The target is an R3H domain-containing protein from a Patescibacteria bacterium, possibly just one domain of it.

Target sequence: MDIHILTKEAETILTMMDIHVKDISVSTDPDLRITVLSIRISGTDQEIFTEQHNTLTRDFSLILKIILEKKHHYYKDVVVDINGDNQKLIDYTKEKAAIAVERVRFFDKPYEFGYLNAYERMLIHHYFKNIPELITESSGEGKDRRLTVKKKQS

The starting design is a 65-residue minibinder: EKLTLEEAKKYSPLLSRFPMTAQKGVMKEPDKKIQKIRKERREEGLIQLAQKFKDNGIDPNEYIN

A model of the two together, with the target as the first chain:
């Protein structure tokens, strides 16, 4: 998929929501090996994305994913970062995943994460894609949804 | 046929989480004419986005979790 399609669809959604975009760029996170969509916004719009514990960033990411899949047949995940505000969450999520790896390798038992929102679960799924001996599984619904990592048995 | 605002909110539950009705960022704008214009733009944008889902045959209930 052309990078310009990704940035164009993202800009279109934000414009429909009357959000003023200063810049959109695309890169690859070296640890997650996933596309990162870095968006710079300004003015009063920044608060919309930081309110309610980044819920709107999560919802934007899902809306973008659906359009990319249904309109462009692009099925790879994209991580969204708004004005750098999401970088701390990305780093913290990587730390949690690294701890889980150490625990599963040492104890040879499944490790269950505490509550994670869908954004955090997506990041962790990508972290474990680069570790072929381990797999991740989700179970439950809504607030009871949990992610478990364990050794692959076959 | 163009969706109404109420139909758009129901068609795409993801958009019901968008803070359009609260409009906190818009309410901090000191110019009340600009506040109103931006609220109207966001409501129209919600309708357009929901229409985009409908036109592409996207069922929003399949994606709520």
């Amino acid at each position: 998929m052309d990078i310009h399609i990704l940035t164009k669809e993202a800009e279109t959604i934000l414009t429909m929501m009357d959000i003023h975009v200063k810049d959109i760029s695309v890169s690859t996170d070296p640890d997650l090996r996933i596309t990162v969509l870095s968006i710079r916004i300004s003015g009063t719009d920044q608060e919309i994305f930081t309110e309610q514990h980044n819920t709107l960033t999560r919802d934007f990411s899902l809306i973008l994913k659906i359009i990319l899949e249904k309109k462009h047949h692009y099925y790879k995940d994209v991580v969204v970062d708004i004005n750098g505000d999401n970088q701390k969450l990305i780093d913290y999520t990587k730390e949690k995943a690294a701890i889980a790896v150490e625990r599963v390798r040492f104890f040879d038992k499944p490790y269950e994460f505490g509550y994670l929102n869908a954004y955090e679960r997506m990041l962790i799924h990508h972290y474990f894609k680069n570790i072929p001996e381990l797999i991740t599984e989700s179970s439950g619904e809504g607030k009871d949804r949990r992610l478990t990592v364990k050794k692959k048995q076959s | 046929e163009k969706l109404t605002l109420e139909e758009a909110k129901k068609y795409s539950p993801l958009l019901s989480r968008f803070p359009m009705t609260a409009q906190k960022g818009v309410m901090k704008e000191p110019d009340k004419k600009i506040q109103k214009i931006r609220k109207e733009r966001r409501e129209e944008g919600l309708i357009q986005l929901a229409q985009k889902f409908k036109d592409n045959g996207i069922d929003p209930n399949e994606y709520i979790n």

It sits on the target mainly through helices 2 and 3. The binder's Leu14, Leu15, Phe18, Leu49 and Phe53 cover a nonpolar patch that includes the target's Met16, Met17, Leu56, Ile63 and Ile67. Alongside, binder Arg38, Arg41 and Arg42 meet the acidic pair of target Asp18 and Asp45, while the binder's closing loop rests on target Ile66 and Lys70.

Every structure and binding effect described here is computed, not measured. Each mutant is built on and compared with the current lead, initially the starting design. Mutations are always in the binder.

## Position 52

Binder Lys52, in helix 3, forms a salt bridge with target Glu9 and lies against Ile67, close to the like-charged Lys71. What does Lys52 to Val do?

Prediction: The mutation is computed to be unfavorable. Valine only grazes target Met16, and is probably too short to reach the lysine's partners.

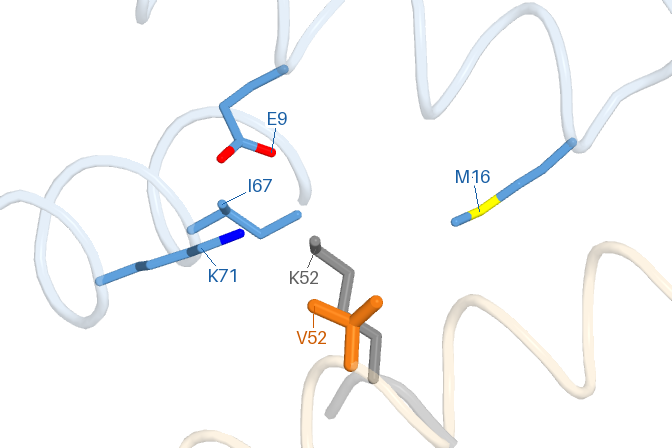
Lys52 to Val near target Glu9, Met16, Ile67 and Lys71, with the old side chain gray, the new one orange and target residues blue. In every panel, a dashed line is a polar contact in that particular model; the discussion ignores those that don't recur across predictions.

## Positions 15, 24, 42 and 49

In helix 2, Leu15 touches target Ile63 and Lys24 brushes Glu51. In helix 3, Arg42 engages target Met17 and Asp45, and Leu49 meets Met16 and Ile63. How do Leu15 to Phe, Lys24 to Tyr, Arg42 to Lys and Leu49 to Met fare together?

Prediction: They are predicted to diminish binding sharply, leaving no reliable bound arrangement. Crowding around target Ile63 is possible, but no single mutation can be blamed.

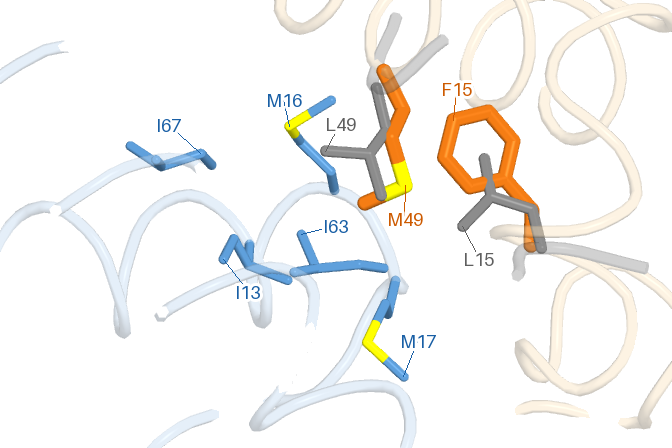
Leu49 to Met and Leu15 to Phe near target Met16 and Ile63.

## Positions 14, 18, 45 and 53

Helix 2 sets Leu14 against target Leu62 and Ile63, and Phe18 against Met17 and Leu56. In helix 3, Gly45 skims target Met16 and Phe53 covers Ile63 and Ile67. What follows from Leu14 to Val, Phe18 to Asp, Gly45 to Asn and Phe53 to Tyr?

Prediction: This set is computed to be highly unfavorable, and the binder's placement becomes uncertain. Putting a charged aspartate on a nonpolar surface is one plausible cause.

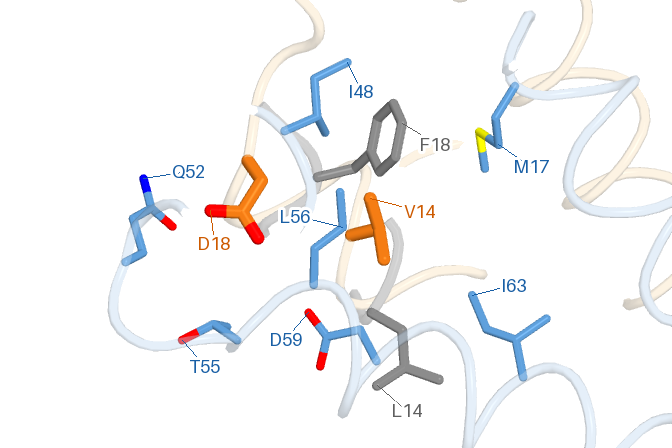
Phe18 to Asp and Leu14 to Val, laid onto the earlier design's pose, near target Met17, Leu56, Asp59 and Ile63.

## Positions 42 and 63

Arg42 rests on target Met17, hydrogen-bonds to its backbone and pairs with Asp45. The loop residue Tyr63 lies on target Ile66 and Lys70. What about Arg42 to Met with Tyr63 to Trp?

Prediction: The pair is predicted to boost binding and becomes the current lead. Methionine only brushes target Met17 and Ile48, tryptophan sits on Ile66, and binder Phe18 picks up target Asp59. With a salt bridge gone, these contacts do not readily explain the gain.

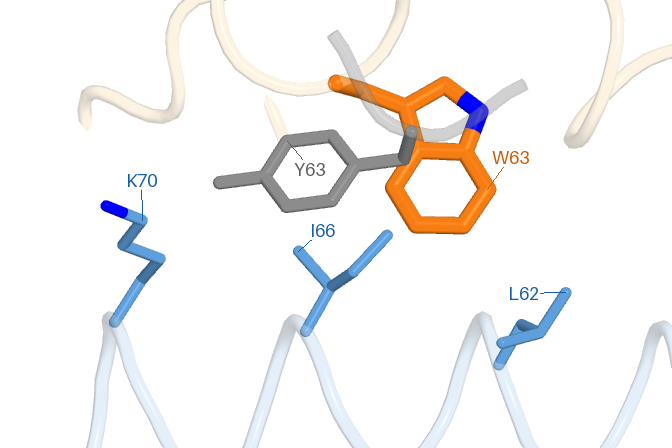
Tyr63 to Trp beside target Leu62, Ile66 and Lys70.

## Positions 15 and 49

Both binder leucines touch target Ile63, and Leu49 also meets Met16. How does the interface take Leu15 to Ile and Leu49 to Phe?

Prediction: The mutant is computed to be unfavorable. Phenylalanine extends to target Ile13, but isoleucine makes no lasting contact, and binder Asn56 leaves target Lys71. The losses may outweigh the added reach.

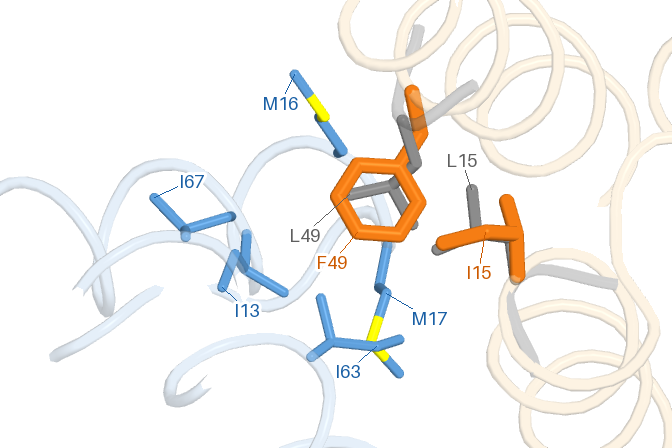
Leu49 to Phe and Leu15 to Ile near target Ile13, Met16 and Ile63.

## Position 22

Ala22, in helix 2, touches target Leu56. What is the effect of Ala22 to Leu?

Prediction: Leucine is predicted to boost binding and joins the current lead. It keeps target Leu56 and adds Met17, Ile19 and Phe49, probably filling nonpolar space that alanine leaves empty.

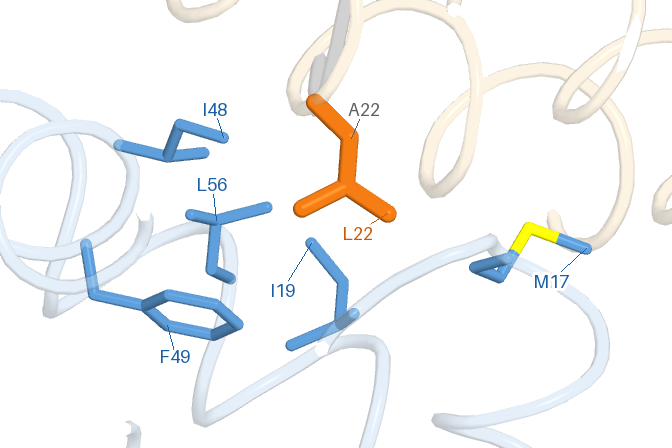
Ala22 to Leu among target Met17, Ile19, Phe49 and Leu56.

## Position 42

Binder Met42 now makes only glancing contact with target Met17 and Ile19. What comes of Met42 to Glu?

Prediction: The change is computed to be strongly unfavorable, with no dependable docking. A negative charge here is probably repelled by the target's nearby Asp18 and Asp45.

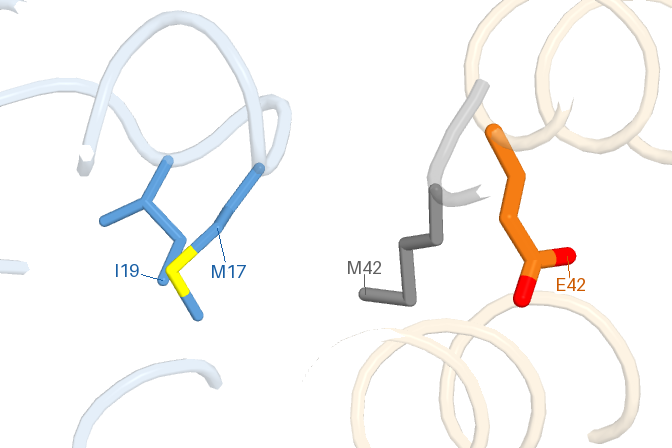
Met42 to Glu beside target Met17 and Ile19.

## Position 38

Arg38, in helix 3, forms salt bridges with target Asp18 and Asp45 and hydrogen-bonds to the Asp18 backbone. How does Arg38 to Gln fare?

Prediction: It is predicted to diminish binding severely, and no convincing complex emerges. Neutral glutamine cannot replace the salt bridges, which may matter especially while position 42 is also uncharged.

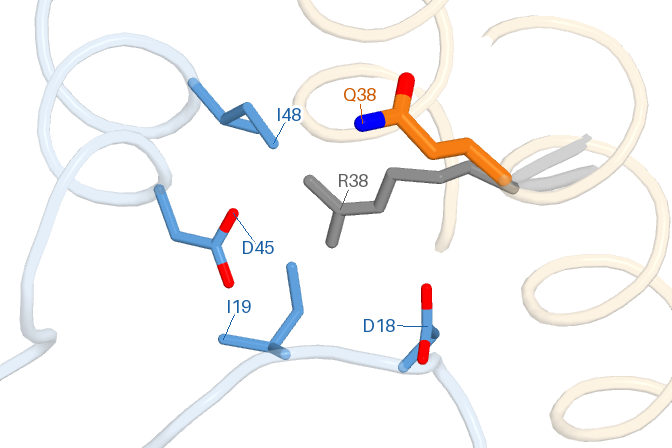
Arg38 to Gln, laid onto the earlier design's pose, near target Asp18 and Asp45.

## Positions 18, 28, 38 and 62

Phe18 now nestles among target Met17, Leu56, Asp59, Phe60 and Ile63. Lys28 in helix 2 pairs with target Glu51, Arg38 with the aspartates, and the loop's Glu62 with Lys70. What happens with Phe18 to Tyr, Lys28 to Gln, Arg38 to Trp and Glu62 to Met?

Prediction: The combination is computed to be very unfavorable and yields no trustworthy pose. It removes salt bridges across the interface, and losing Arg38 could be enough by itself.

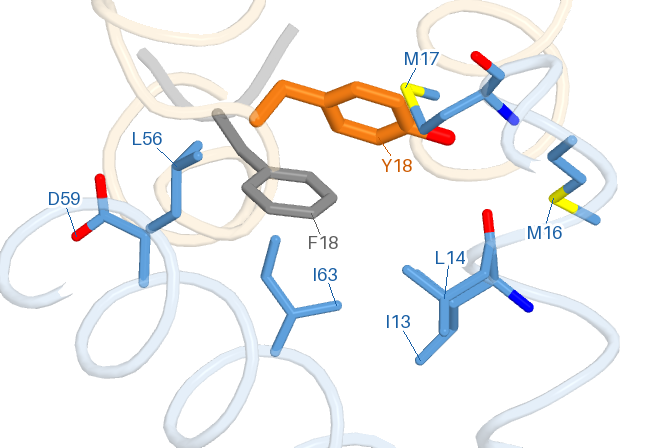
Phe18 to Tyr, laid onto the earlier design's pose, near target Met17, Leu56 and Ile63.

## Positions 18, 38, 45 and 53

Phe18 and Arg38 have those same partners, Gly45 skims target Met16 and Met17, and Phe53 covers Ile63, Ile66 and Ile67. What do Phe18 to Tyr, Arg38 to Lys, Gly45 to Ala and Phe53 to Tyr do?

Prediction: Although chemically conservative, they are predicted to diminish binding greatly, leaving the pose unresolved. Lysine may not reproduce arginine's hydrogen bonding, or the added hydroxyls and methyl may fit poorly; the effects cannot be separated.

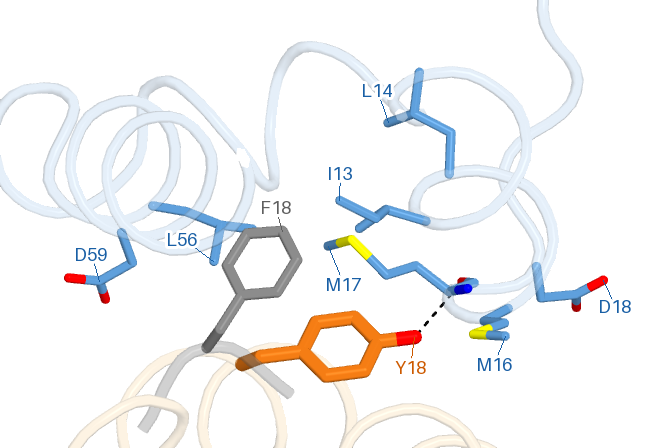
Phe18 to Tyr near target Ile13, Met17 and Leu56.

## Positions 19, 42, 52 and 63

Pro19, in helix 2, touches target Met17, which Met42 also grazes. Lys52 meets target Glu9 and Ile67 near Lys71, and Trp63 lies on Ile66 and Lys70. What results from Pro19 to Tyr, Met42 to Arg, Lys52 to Tyr and Trp63 to Tyr?

Prediction: This mutant is computed to be favorable and becomes the current lead, with positions 42 and 63 back to their starting residues. Arg42 pairs with target Asp45 and bonds to the Met17 and Asp18 backbone. Tyr52 hydrogen-bonds to target Glu9 and Lys71 while covering Met16 and Ile67. Tyr19 keeps target Met17, and Tyr63 keeps Ile66. Replacing a charge repulsion with a hydrogen bond at position 52 may help, though the credit belongs to the set.

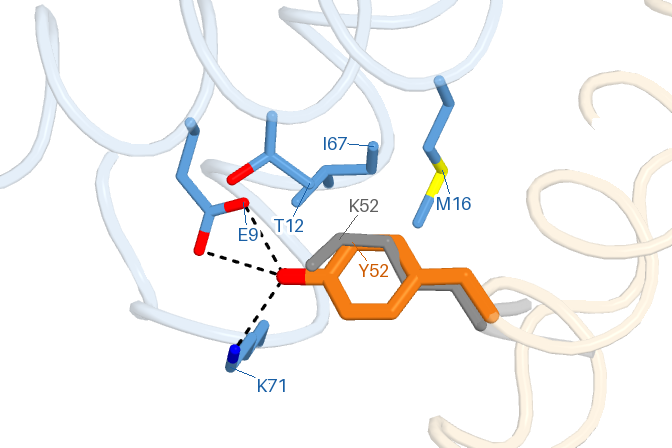
Lys52 to Tyr among target Glu9, Met16, Ile67 and Lys71.

## Positions 18, 21, 48 and 52

Phe18 fills its pocket, now including target Ile13, and Thr21 in helix 2 touches Leu56. In helix 3, Gln48 rests on target Met16 and Tyr52 links Glu9 and Lys71. How do Phe18 to Asn, Thr21 to Asp, Gln48 to Phe and Tyr52 to Trp perform?

Prediction: Together they are predicted to diminish binding. Asn18 retains only target Asp59, whose charge Asp21 now faces. Phe48 stays on target Met16, while Trp52 touches Ile67 and Lys71 without the hydrogen bonds. Lost packing, lost bonds and repulsion could all contribute.

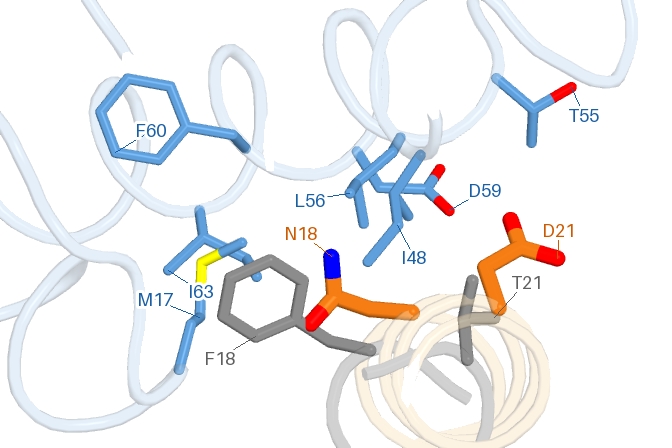
Phe18 to Asn and Thr21 to Asp near target Met17, Leu56, Asp59 and Phe60.

## Positions 56 and 63

Binder Asn56, in helix 3, touches target Lys71, and Tyr63 touches Ile66. What about Asn56 to Gln with Tyr63 to Phe?

Prediction: The pair is computed to be roughly neutral and is not carried forward. Both residues keep their partners, suggesting that the tyrosine hydroxyl adds little here.

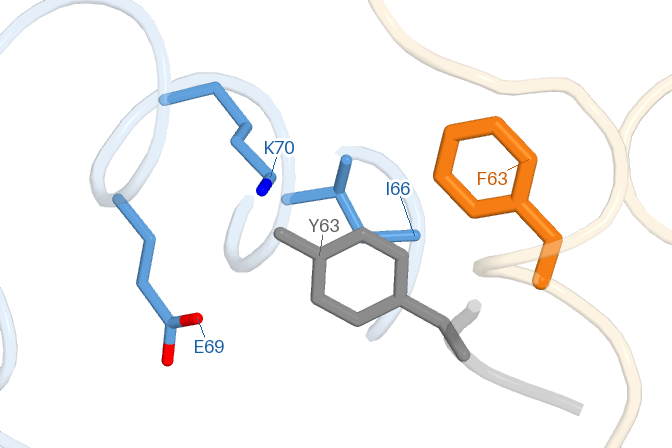
Tyr63 to Phe beside target Ile66, Glu69 and Lys70.

## Position 18

Phe18 contacts target Ile13, Met17, Leu56, Asp59, Phe60 and Ile63. What does Phe18 to Trp change?

Prediction: Predicted binding stays about level, so phenylalanine remains. Tryptophan keeps those partners, adds target Ile19 and hydrogen-bonds to the Leu56 backbone, while binder Leu49 loses target Met17. The pocket seems to accept a larger ring without rewarding it.

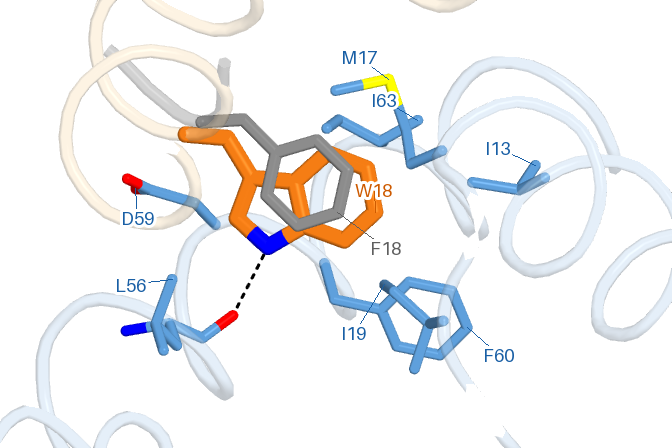
Phe18 to Trp among target Ile13, Met17, Ile19, Leu56 and Phe60.

## Positions 14, 38, 45 and 63

Leu14 lies on target Asp59, Leu62 and Ile63, and Arg38 holds the aspartates and Thr44. Gly45 skims target Met16 and Met17, and Tyr63 meets Ile66. What follows from Leu14 to Ile, Arg38 to Asp, Gly45 to Tyr and Tyr63 to Asp?

Prediction: The mutant is computed to be deeply unfavorable, with no credible placement. Likely contributors are an acid facing the target's acids and a bulky ring where glycine sat close to the surface.

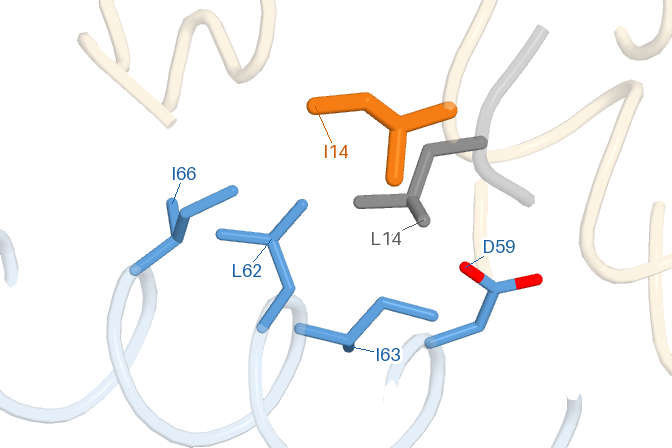
Leu14 to Ile near target Asp59, Leu62 and Ile63.

## Position 19

Binder Tyr19 leans on target Met17. What is the effect of Tyr19 to Lys?

Prediction: Little change in binding is predicted, and tyrosine stays. Lysine also touches target Met17, so this contact apparently needs no aromatic ring.

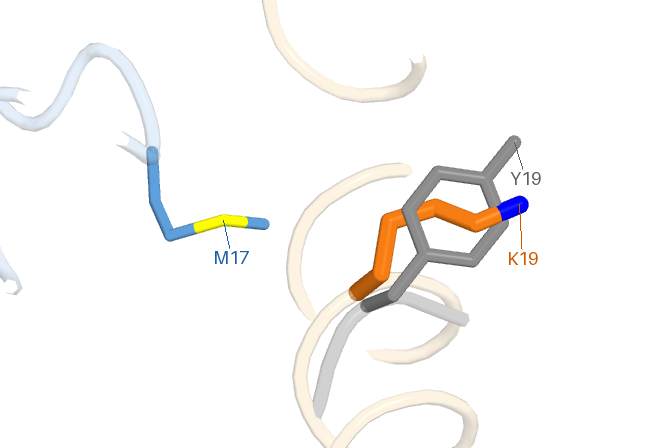
Tyr19 to Lys beside target Met17.

## Positions 14, 38, 49 and 63

Leu14 and Leu49 both meet target Ile63, Arg38 engages Asp18, Thr44 and Asp45, and Tyr63 rests on Ile66. How do Leu14 to Arg, Arg38 to Leu, Leu49 to Phe and Tyr63 to Glu fare?

Prediction: They are predicted to diminish binding. Arg14 lies on target Leu62 and Ile66, and Phe49 spreads to Ile13 and Ile67. However, Leu38 only grazes target Asp18, and Glu63 finds no stable partner. The added packing probably cannot offset those losses.

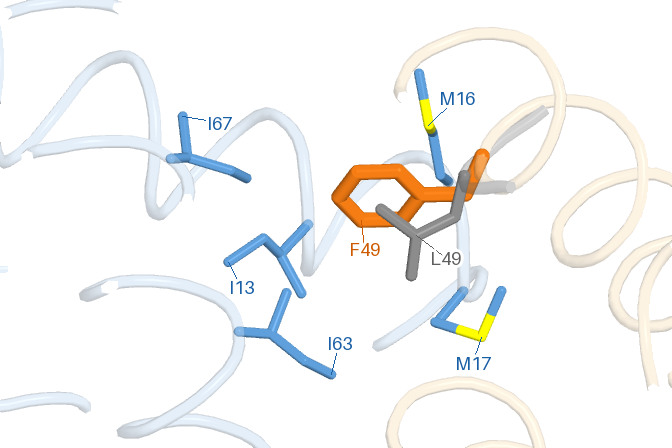
Leu49 to Phe among target Ile13, Met16, Ile63 and Ile67.

## Position 53

Binder Phe53 covers target Ile63, Ile66 and Ile67. What does Phe53 to Asn do?

Prediction: The mutation is computed to be about neutral and is not kept. Asparagine merely brushes target Ile67, while binder Lys28 gains target Ile48. The contacts do not explain why losing the ring costs so little.

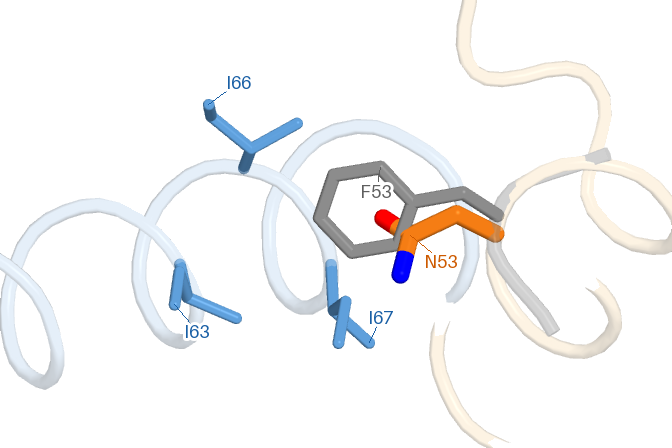
Phe53 to Asn near target Ile63, Ile66 and Ile67.

## Positions 38 and 46

Arg38 engages target Asp18, Thr44 and Asp45, while Leu46, also in helix 3, skims Met17. What comes of Arg38 to Pro with Leu46 to Met?

Prediction: The pair is computed to be unfavorable. Met46 behaves much like leucine, but proline hardly reaches target Asp18 and may strain the helix. A pose persists, perhaps because binder Arg42 is present, unlike in the glutamine mutant.

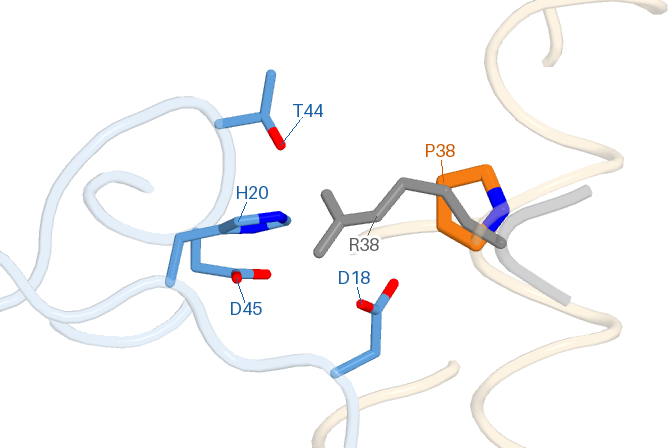
Arg38 to Pro near target Asp18, Thr44 and Asp45.

## The resulting design

The best design overall carries Pro19 to Tyr, Ala22 to Leu and Lys52 to Tyr. It is predicted to bind far better than the start, with a confidently modelled interface.

Final sequence: EKLTLEEAKKYSPLLSRFYMTLQKGVMKEPDKKIQKIRKERREEGLIQLAQYFKDNGIDPNEYIN

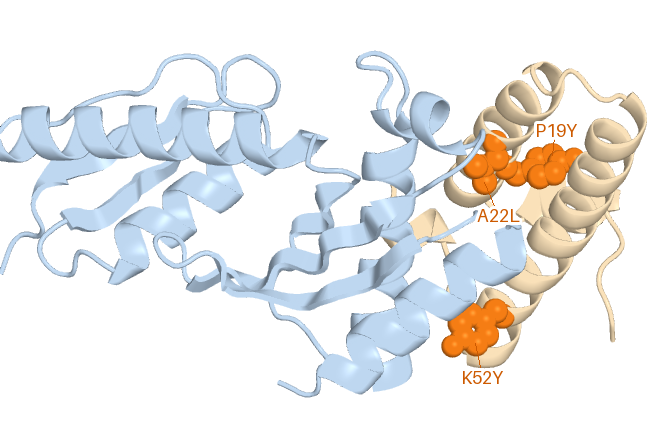
The final complex, target pale blue and binder pale orange, with side chains that differ from the start as orange spheres.

The predictions favor nonpolar coverage of the target's Met16, Met17, Leu56 and Ile63. Leucine at binder position 22 is the clearest single gain. Position 18 suits phenylalanine or tryptophan, and the leucines at 14, 15 and 49 and glycine at 45 are best retained, although they were only changed in combinations.

Opposite target Asp18 and Asp45, the predictions favor arginine at binder position 38, supported by Arg41 and Arg42; position 42 also accepts methionine. Position 52 appears to need a long side chain with a polar tip, such as tyrosine, to cover target Ile67 and reach Glu9. Binder positions 19 and 53 are more forgiving, and 63 accepts different aromatic rings.

The predictions argue against replacing Arg38, placing acids opposite the target's aspartates, shortening position 52 or putting small polar residues at position 18.